Designing a minibinder against a DUF1987 protein from Inhella

The surface our binder covers is a patch of helices and neighbouring loops on a DUF1987 domain-containing protein from Inhella. It offers a mixture of nonpolar, polar and charged side chains, and the binder, a 94-residue miniprotein, faces it with both helices and strands. Nothing here is measured in a lab: structures and outcomes alike are computed predictions.

Target sequence: MNSLHIEGSVSSPSIHADAERGTLEMAGDSYPENSFELFGPLIDWIEAYFRADDKPLQLRLKLRYLNTSSVKIMMDIFDLLEDQHRSGREVGVLWLYDARNERVAELAEEFKEDCSFPFQIQALAE

Starting binder sequence: GRFVYKTIDNPSDEILDVIKKLLDDDISLSEIKDAFDELEDLILEEVGLDKDDPDIEVELADEKVDSEDGHYGAVYVINKKTDETTRYELYRYN

This is the structural model for those sequences.
């Protein structure tokens, strides 16, 4: 199972998925012109990761801004995690945010309300 | 995978209203969930595909609406079984 690396840009997040460690890291702003092309490989990676065996997956998110299509992608990702959680797999999310960014903290809290797996939202020091 | 380009000419008002809602900056998370579910059902019905097929997905393309050209956005319909993605451009003509 290969790892996935996508470099970020001003409008798209960096993505680092490590199959050996069982971690998925995403950071930055996300308002891409074509969300399907950007996130398709990530969704494929997550699905393949879960098919390969029963290892845990931990997400570490430093996402600051998400446009509507990016929010939909994160809903899909969290739905995949929720399905795995309900089948007994260890999954979790840690969302790190700048303490001055109340809007992204509110968004993360809304996501957390729909999830039954461990979902932590933590302010970063300035 | 294979990429196919098509159009949806004169989509229903319901499709256009859902797309407009999804592009509104004030839309809430719960409204986003409902609107994407509605969009998927409407698009699959429009193009004659089975909305209950687990291998078919719909995604909204991030395009701005250009009403002067009659262009009202685009959607992707993804067939995961065949690895085919169709991009539908939405046009409404007077």
């Amino acid at each position: 199972m290969n790892s996935l690396h996508i470099e970020g840009s001003v409008s798209s997040p960096s993505i680092h998925a490590d199959a050996e460690r069982g971690t998925l890291e995403m950071a930055g702003d996300s308002y891409p012109e074509n969300s399907f092309e950007l996130f398709g490989p990530l969704i494929d990676w997550i699905e393949a990761y879960f098919r390969a065996d029963d290892k845990p997956l931990q997400l570490r998110l430093k996402l600051r801004y998400l446009n509507t299509s990016s929010v939909k992608i994160m809903m899909d990702i969290f739905d995949l995690l929720e399905d795995q959680h309900r089948s007994g797999r260890e999954v979790g999310v840690l969302w790190l945010y700048d303490a001055r960014n109340e809007r992204v903290a509110e968004l993360a809290e809304e996501f957390k309300e729909d999830c039954s797996f461990p979902f932590q939202i933590q302010a970063l020091a300035e | 995978g294979r990429f196919v380009y098509k159009t949806i000419d004169n989509p229903s008002d319901e499709i256009l209203d859902v797309i407009k809602k999804l592009l509104d900056d004030d839309i809430s998370l719960s409204e986003i969930k409902d609107a994407f579910d509605e969009l998927e059902d409407l698009i699959l019905e429009e193009v004659g595909l089975d909305k209950d097929d687990p291998d078919i997905e719909v995604e909204l393309a991030d395009e701005k609406v250009d009403s002067e050209d009659g262009h009202y956005g685009a959607v992707y319909v993804i067939n995961k079984k065949t690895d085919e993605t169709t991009r539908y451009e939405l046009y409404r003509y007077n």

At the start, the binder's second helix lays Leu29, Ile32, Lys33 and Phe36 against the target, around target Thr68, Val71, Lys72, Met75 and Phe111. Binder Leu22 makes a backbone hydrogen bond to target Thr68, while the binder's strands reach target Asn34 and Phe36. Note that each chain has its own Phe36. Every replacement below is made in the binder, on the best design so far.

Trial 1 changes Leu29 to Met in the second helix. The variant probably binds the target about equally well. Leucine rests against target Met75, Glu110 and Phe111, and methionine keeps these neighbours while also reaching Val71. Both side chains are hydrophobic and similar in size, so either seems to suit this largely nonpolar spot. The starting design stays.

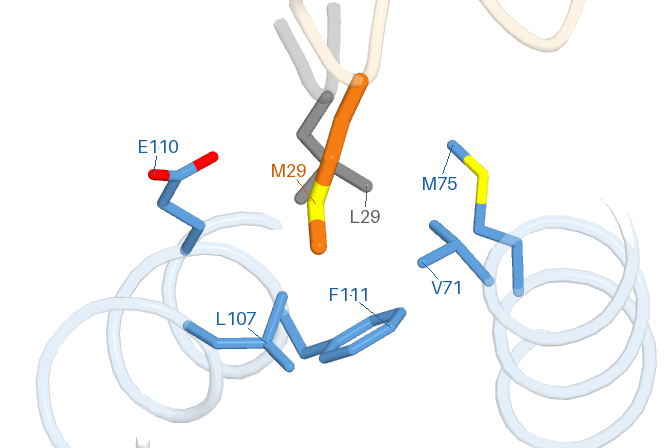
Leu29 to Met beside target Val71, Met75, Leu107, Glu110 and Phe111, with the old side chain gray, the new one orange and target residues blue. Dashes in these pictures mark polar contacts in a single prediction; the text follows the consensus of the predictions, so the two can differ.

Trial 2 changes Tyr5 to Glu in the first strand. By the model's reckoning, this variant is as good a binder as the best design so far. Neither side chain touches the target consistently, which may be why a new charge is tolerated. Elsewhere, binder Tyr76 and Thr85 lose contact with target Phe36 at no apparent cost. The replacement is not kept.

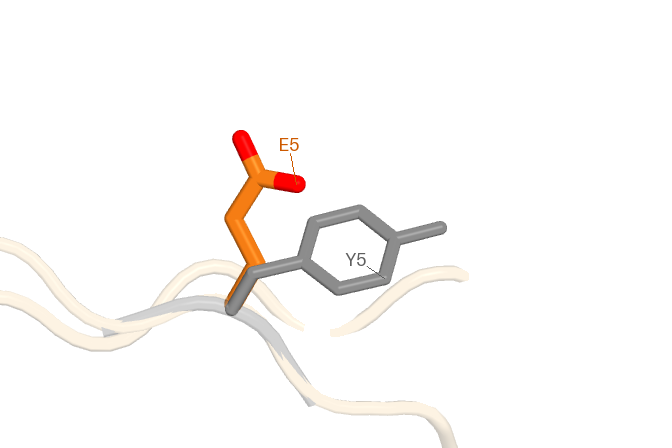
Tyr5 to Glu, with the old binder laid onto the new pose and no target residue near enough to draw.

Trial 3 changes Ile32 to Asp in the second helix. This is predicted to be highly detrimental to binding. Isoleucine sits against target Val71 and Met75, whereas the aspartate variant cannot be placed on the target with confidence. Burying a carboxylate among nonpolar groups strips away its water without offering a partner in return, and aspartate is also a poor helix former. Either could explain the result, and Ile32 stays.

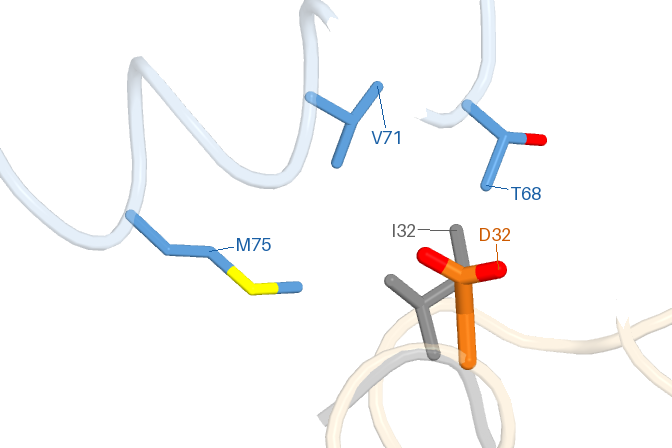
Ile32 to Asp, laid onto the earlier design's pose, with target Thr68, Val71 and Met75.

Trial 4 combines Leu29 to Met, Glu57 to Gln in the second strand, and Asp62 to Asn in a loop. Predicted binding improves. Met29 again adds target Val71 to its neighbours, and Gln57 leans on target Phe36, where the glutamate had no lasting contact. Asp62 had a hydrogen bond to target Asn67; Asn62 instead bonds to the backbone of target Pro32 and lies against Glu33, with a hydrogen bond between their backbones. Binder Glu59 also gains target Phe36, although Tyr76 and Thr85 let go of it.

Two acids have become neutral amides, which plausibly eases the approach to the acidic target Glu33, even though binder Glu63 now lies near it. Met29 alone was neutral, but we cannot single out any replacement as the cause. All three are carried forward as the best design so far.

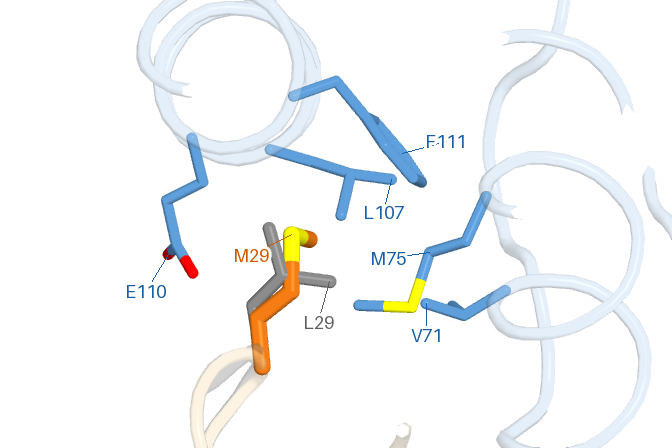
Leu29 to Met in trial 4, with target Val71, Met75, Leu107, Glu110 and Phe111.

Trial 5 changes Tyr76 to Ser in the third strand. Relative to the best design so far, this seems to disfavor complex formation. The tyrosine lies against target Asn34, which the short serine only grazes. Binder Asn62 loses its hydrogen bond to target Pro32 and its packing on Glu33, while binder Glu63 finds hydrogen bonds to target Asn67 and Ser69. These new bonds apparently do not make up for the missing ring, so Tyr76 stays.

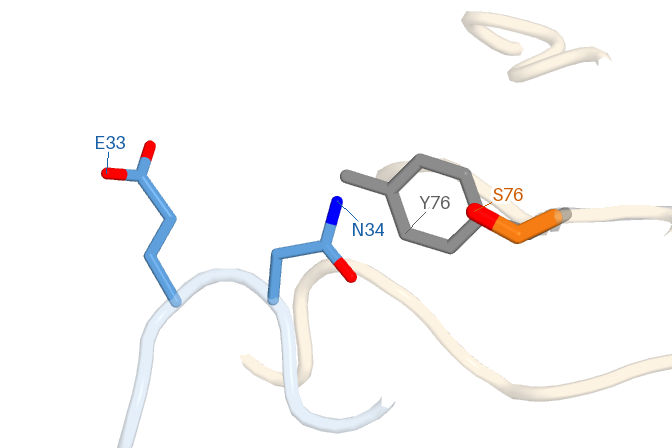
Tyr76 to Ser, with target Glu33 and Asn34.

Trial 6 changes Gln57 to His. The variant probably binds about as well as the best design so far. Histidine gives up the glutamine's contact with target Phe36, and binder Asn62 no longer rests against target Glu33. We can infer that the contact from position 57 contributes little by itself. Gln57 is retained.

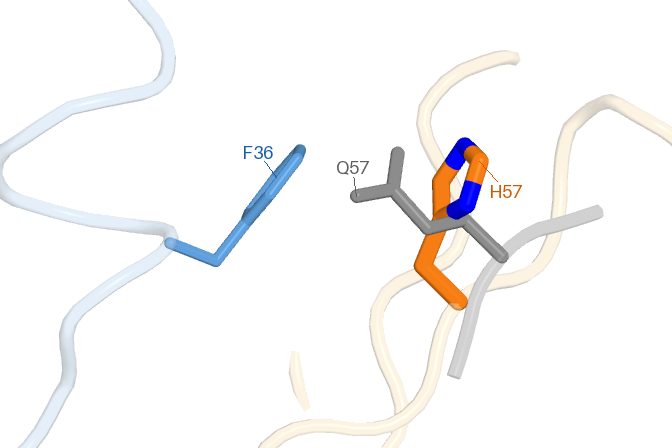
Gln57 to His, with target Phe36.

Trial 7 changes Tyr76 to Lys. By the model's reckoning, the variant is a much weaker binder. Where tyrosine covered target Asn34, we now have no reliable arrangement of the complex. Lysine might look attractive with target Glu33 nearby, but a flexible charged chain cannot supply a broad, flat surface. Together with the serine result, this suggests that the ring matters, and the tyrosine is kept.

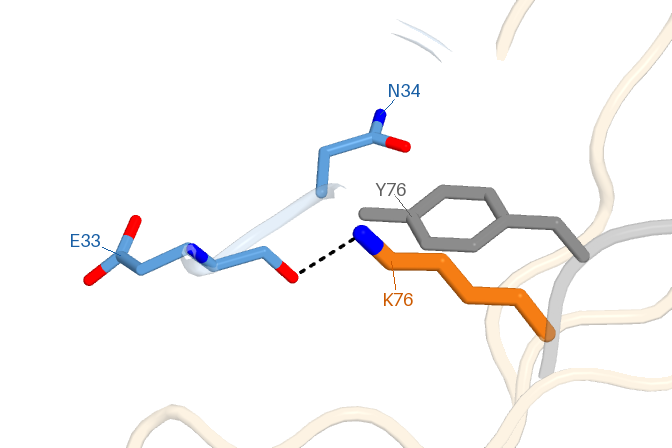
Tyr76 to Lys, with target Glu33 and Asn34.

Trial 8 changes Leu22 to Tyr in the first helix, with Lys33 to Tyr and Phe36 to Trp in the second. The set is predicted to be very harmful to binding. Beforehand, Leu22 touches target Thr68, Lys33 rests on target Met75 and forms a salt bridge with Asp79, and binder Phe36 lies against target Ser69 and Lys72. Afterwards the model finds no convincing docking. Larger rings may crowd the interface, and tyrosine cannot form the salt bridge, but the blame cannot be divided. None is kept.

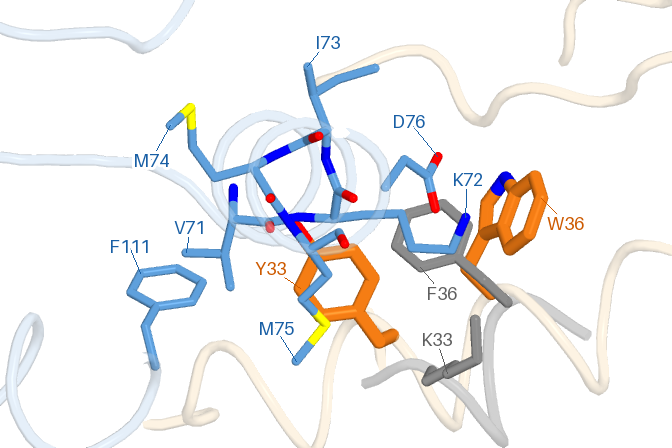
Phe36 to Trp and Lys33 to Tyr, laid onto the earlier design's pose, with target residues including Val71, Lys72, Met75, Asp76 and Phe111.

Trial 9 combines Phe36 to Gln, Glu59 to Ala in the second strand, and Tyr76 to Phe. Computed binding worsens sharply. The variant, whose position on the target is uncertain, lacks the ring that met target Ser69 and Lys72, the side chain that reached target Phe36, and the hydroxyl of the tyrosine beside target Asn34. Any of these losses could contribute, and the set is dropped.

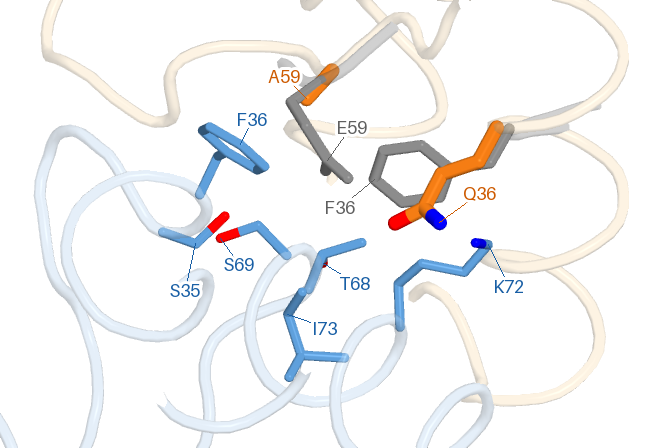
Phe36 to Gln and Glu59 to Ala, laid onto the earlier design's pose, with target residues including Phe36, Thr68, Ser69 and Lys72.

Trial 10 changes only Phe36 to Glu. This seems to disfavor complex formation strongly. The phenylalanine's packing against target Ser69 and Lys72 gives way to a complex the model cannot settle. Glutamate could in principle pair with that lysine, but remember that most of a lysine side chain is hydrocarbon. A ring lying along it appears to be worth more here than an opposite charge, so binder Phe36 stays.

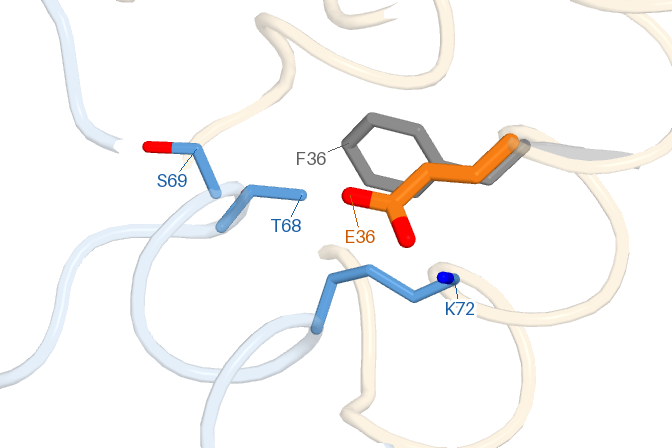
Phe36 to Glu, laid onto the earlier design's pose, with target Thr68, Ser69 and Lys72.

Trial 11 combines Ile32 to Asn, Glu59 to Met and Tyr76 to Phe. The variant probably binds far less well. The original residues touch target Thr68, Val71 and Met75 from position 32, target Phe36 from 59, and target Asn34 from 76; the variant yields no trustworthy contacts to compare. A polar residue at 32 is a reasonable suspect given trial 3, though the other replacements may share responsibility. All are discarded.

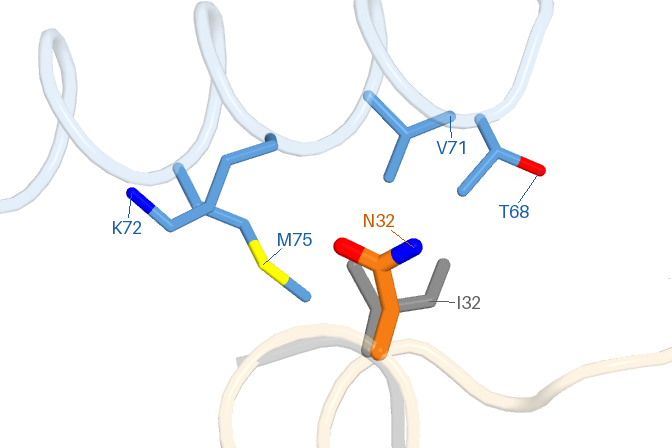
Ile32 to Asn, laid onto the earlier design's pose, with target Thr68, Val71, Lys72 and Met75.

Trial 12 changes Ser67 to Pro in a binder loop. By the model's reckoning, this is a much stronger binder than the best design so far. Neither serine nor proline makes a persistent contact with the target. The gains appear elsewhere: binder Lys33 settles against target Lys72, and binder Tyr76 both packs against target Glu33 and hydrogen bonds to it. Proline restricts the backbone, so it may hold the loop in a shape that presents the binding face better, but that is an inference. This variant becomes the best design so far.

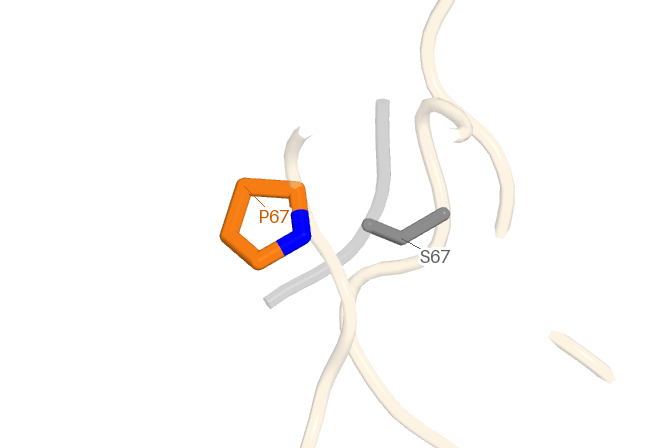
Ser67 to Pro, with no target residue near enough to draw.

Trial 13 changes Gln57 to Leu, Glu59 to Thr and, in the fourth strand, Thr85 to Ile. Together they are predicted to be detrimental to binding. The original residues all lie by target Phe36, with Gln57 only brushing it. In the variant the binder docks differently: Leu57 meets target Tyr31, Tyr65 and Asn67, Thr59 hydrogen bonds to the target backbone from Leu66 to Thr68, and Ile85 touches target Arg103. The greasier strand surface may encourage this other arrangement, but new contacts need not mean a better complex. The set is not kept.

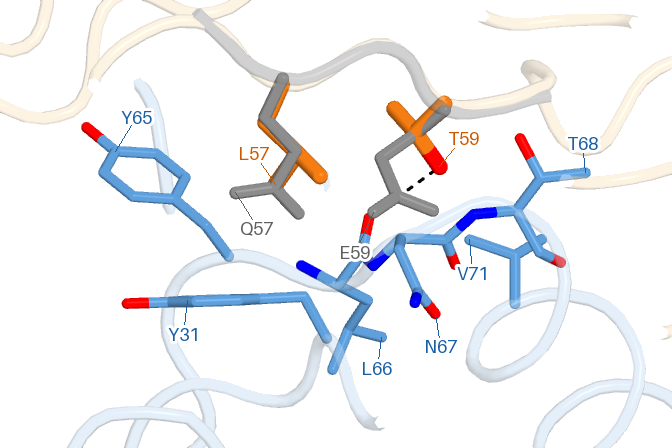
Glu59 to Thr and Gln57 to Leu, with the old binder laid onto the new pose and target residues including Tyr31, Tyr65, Leu66, Asn67 and Thr68.

Trial 14 changes Ile56 to Leu in the second strand. Predicted binding falls steeply. Neither residue has a regular contact with the target, yet binder Asp25 loses its hydrogen bond to target Tyr65, binder Lys33 leaves target Lys72, and binder Phe36 leaves target Thr68. Binder Tyr76 gains a hydrogen bond to target Asn34, while binder Glu59 comes near the like charge of target Asp76. The contacts do not explain why so mild a swap shifts so much; perhaps isoleucine, which branches close to the backbone, supports the strand better. Ile56 stays.

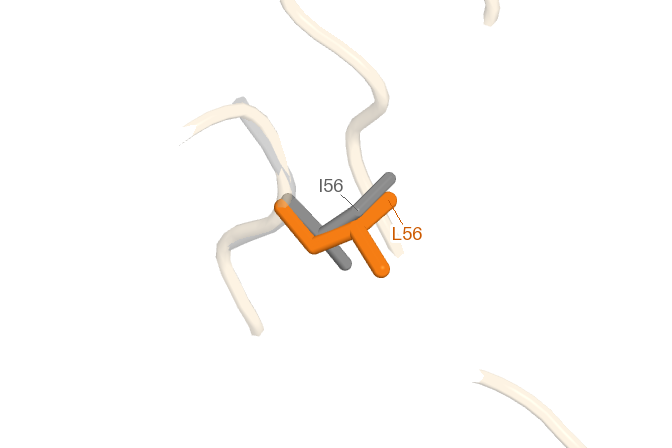
Ile56 to Leu, with the old binder laid onto the new pose and no target residue near enough to draw.

Trial 15 combines Leu22 to Lys, Phe36 to His and Asn62 to Ser. They seem to weigh heavily against complex formation. Beforehand, the backbone of Leu22 bonds to target Thr68, binder Phe36 covers target Thr68, Ser69 and Lys72, and Asn62 hydrogen bonds to target Pro32, Glu33 and Ser69. The variant has no dependable placement. Histidine is more polar than phenylalanine, serine has less reach than asparagine, and lysine puts a charge at a hydrophobic position, so there are several possible causes. None is carried forward.

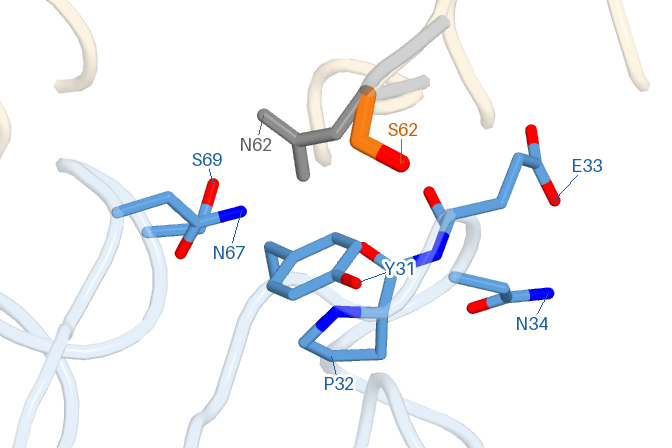
Asn62 to Ser, laid onto the earlier design's pose, with target residues including Pro32, Glu33, Asn34, Asn67 and Ser69.

Trial 16 combines Asp24 to Val and Ala61 to Val, both in loops, with Phe36 to Trp. The variant probably binds much more weakly. Position 24 skims target Thr68 either way, and Val61 rests on target Asn34 where alanine only grazed Glu33. Trp36 keeps target Lys72 but loses Thr68 and Ser69. The bond from binder Asp25 to target Tyr65 also goes, as do the links from binder Lys33 to target Lys72 and Asp79. The larger ring may unseat the helix, though it is never tested alone. The set is dropped.

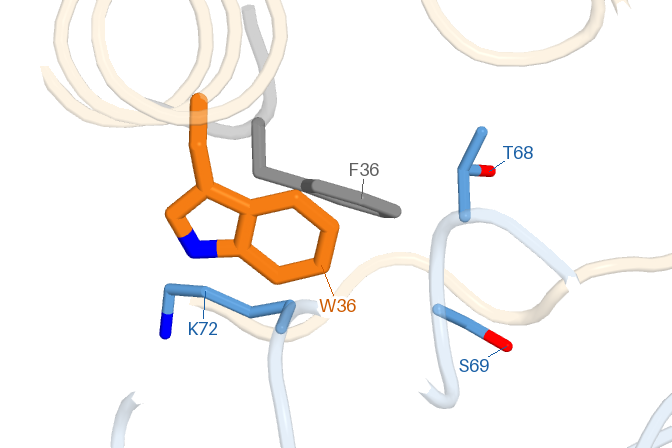
Phe36 to Trp, with target Thr68, Ser69 and Lys72.

The best design overall is therefore that of trial 12, carrying Leu29 to Met, Glu57 to Gln, Asp62 to Asn and Ser67 to Pro. It is predicted to bind far better than the start, with a confidently modelled interface.

Final binder sequence: GRFVYKTIDNPSDEILDVIKKLLDDDISMSEIKDAFDELEDLILEEVGLDKDDPDIQVELANEKVDPEDGHYGAVYVINKKTDETTRYELYRYN

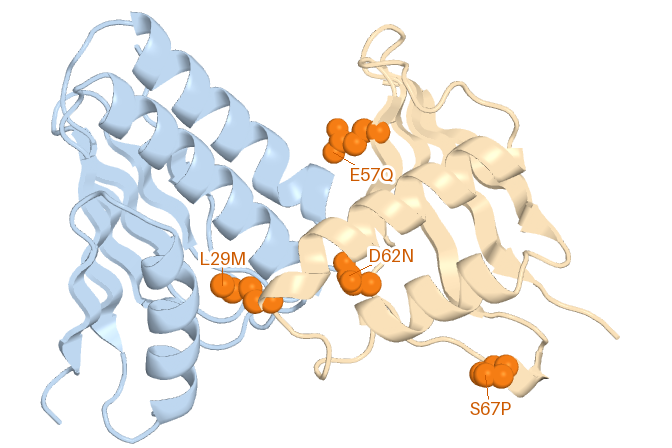
The whole final complex, with the target pale blue, the binder pale orange and the side chains that differ from the start as orange spheres.

What, then, does this target want? Along its helical surface, the predictions favor a hydrophobic face on the binder's second helix: Met or Leu at 29 against target Val71, Met75 and Phe111, Ile at 32 against target Thr68, Val71 and Lys72, and Phe at 36 against target Thr68, Ser69 and Lys72. Around that core, binder Lys33 pairs with target Asp79, binder Asp25 bonds to target Tyr65, and the backbone of binder Leu22 bonds to target Thr68.

At the target's Pro32 to Phe36 stretch, the predictions favor Tyr at binder position 76, and the best design places a neutral hydrogen-bonding Asn at 62. Binder Arg87 forms a salt bridge with target Glu33, while binder Glu59, Ile78 and Thr85 gather around target Phe36. Away from the contact surface, the predictions favor Pro at 67 and Ile at 56. They argue against acids at binder positions 32 and 36, against Ser or Lys at 76, and, less certainly because the evidence comes from combined replacements, against bulkier rings on the second helix or a greasier strand face.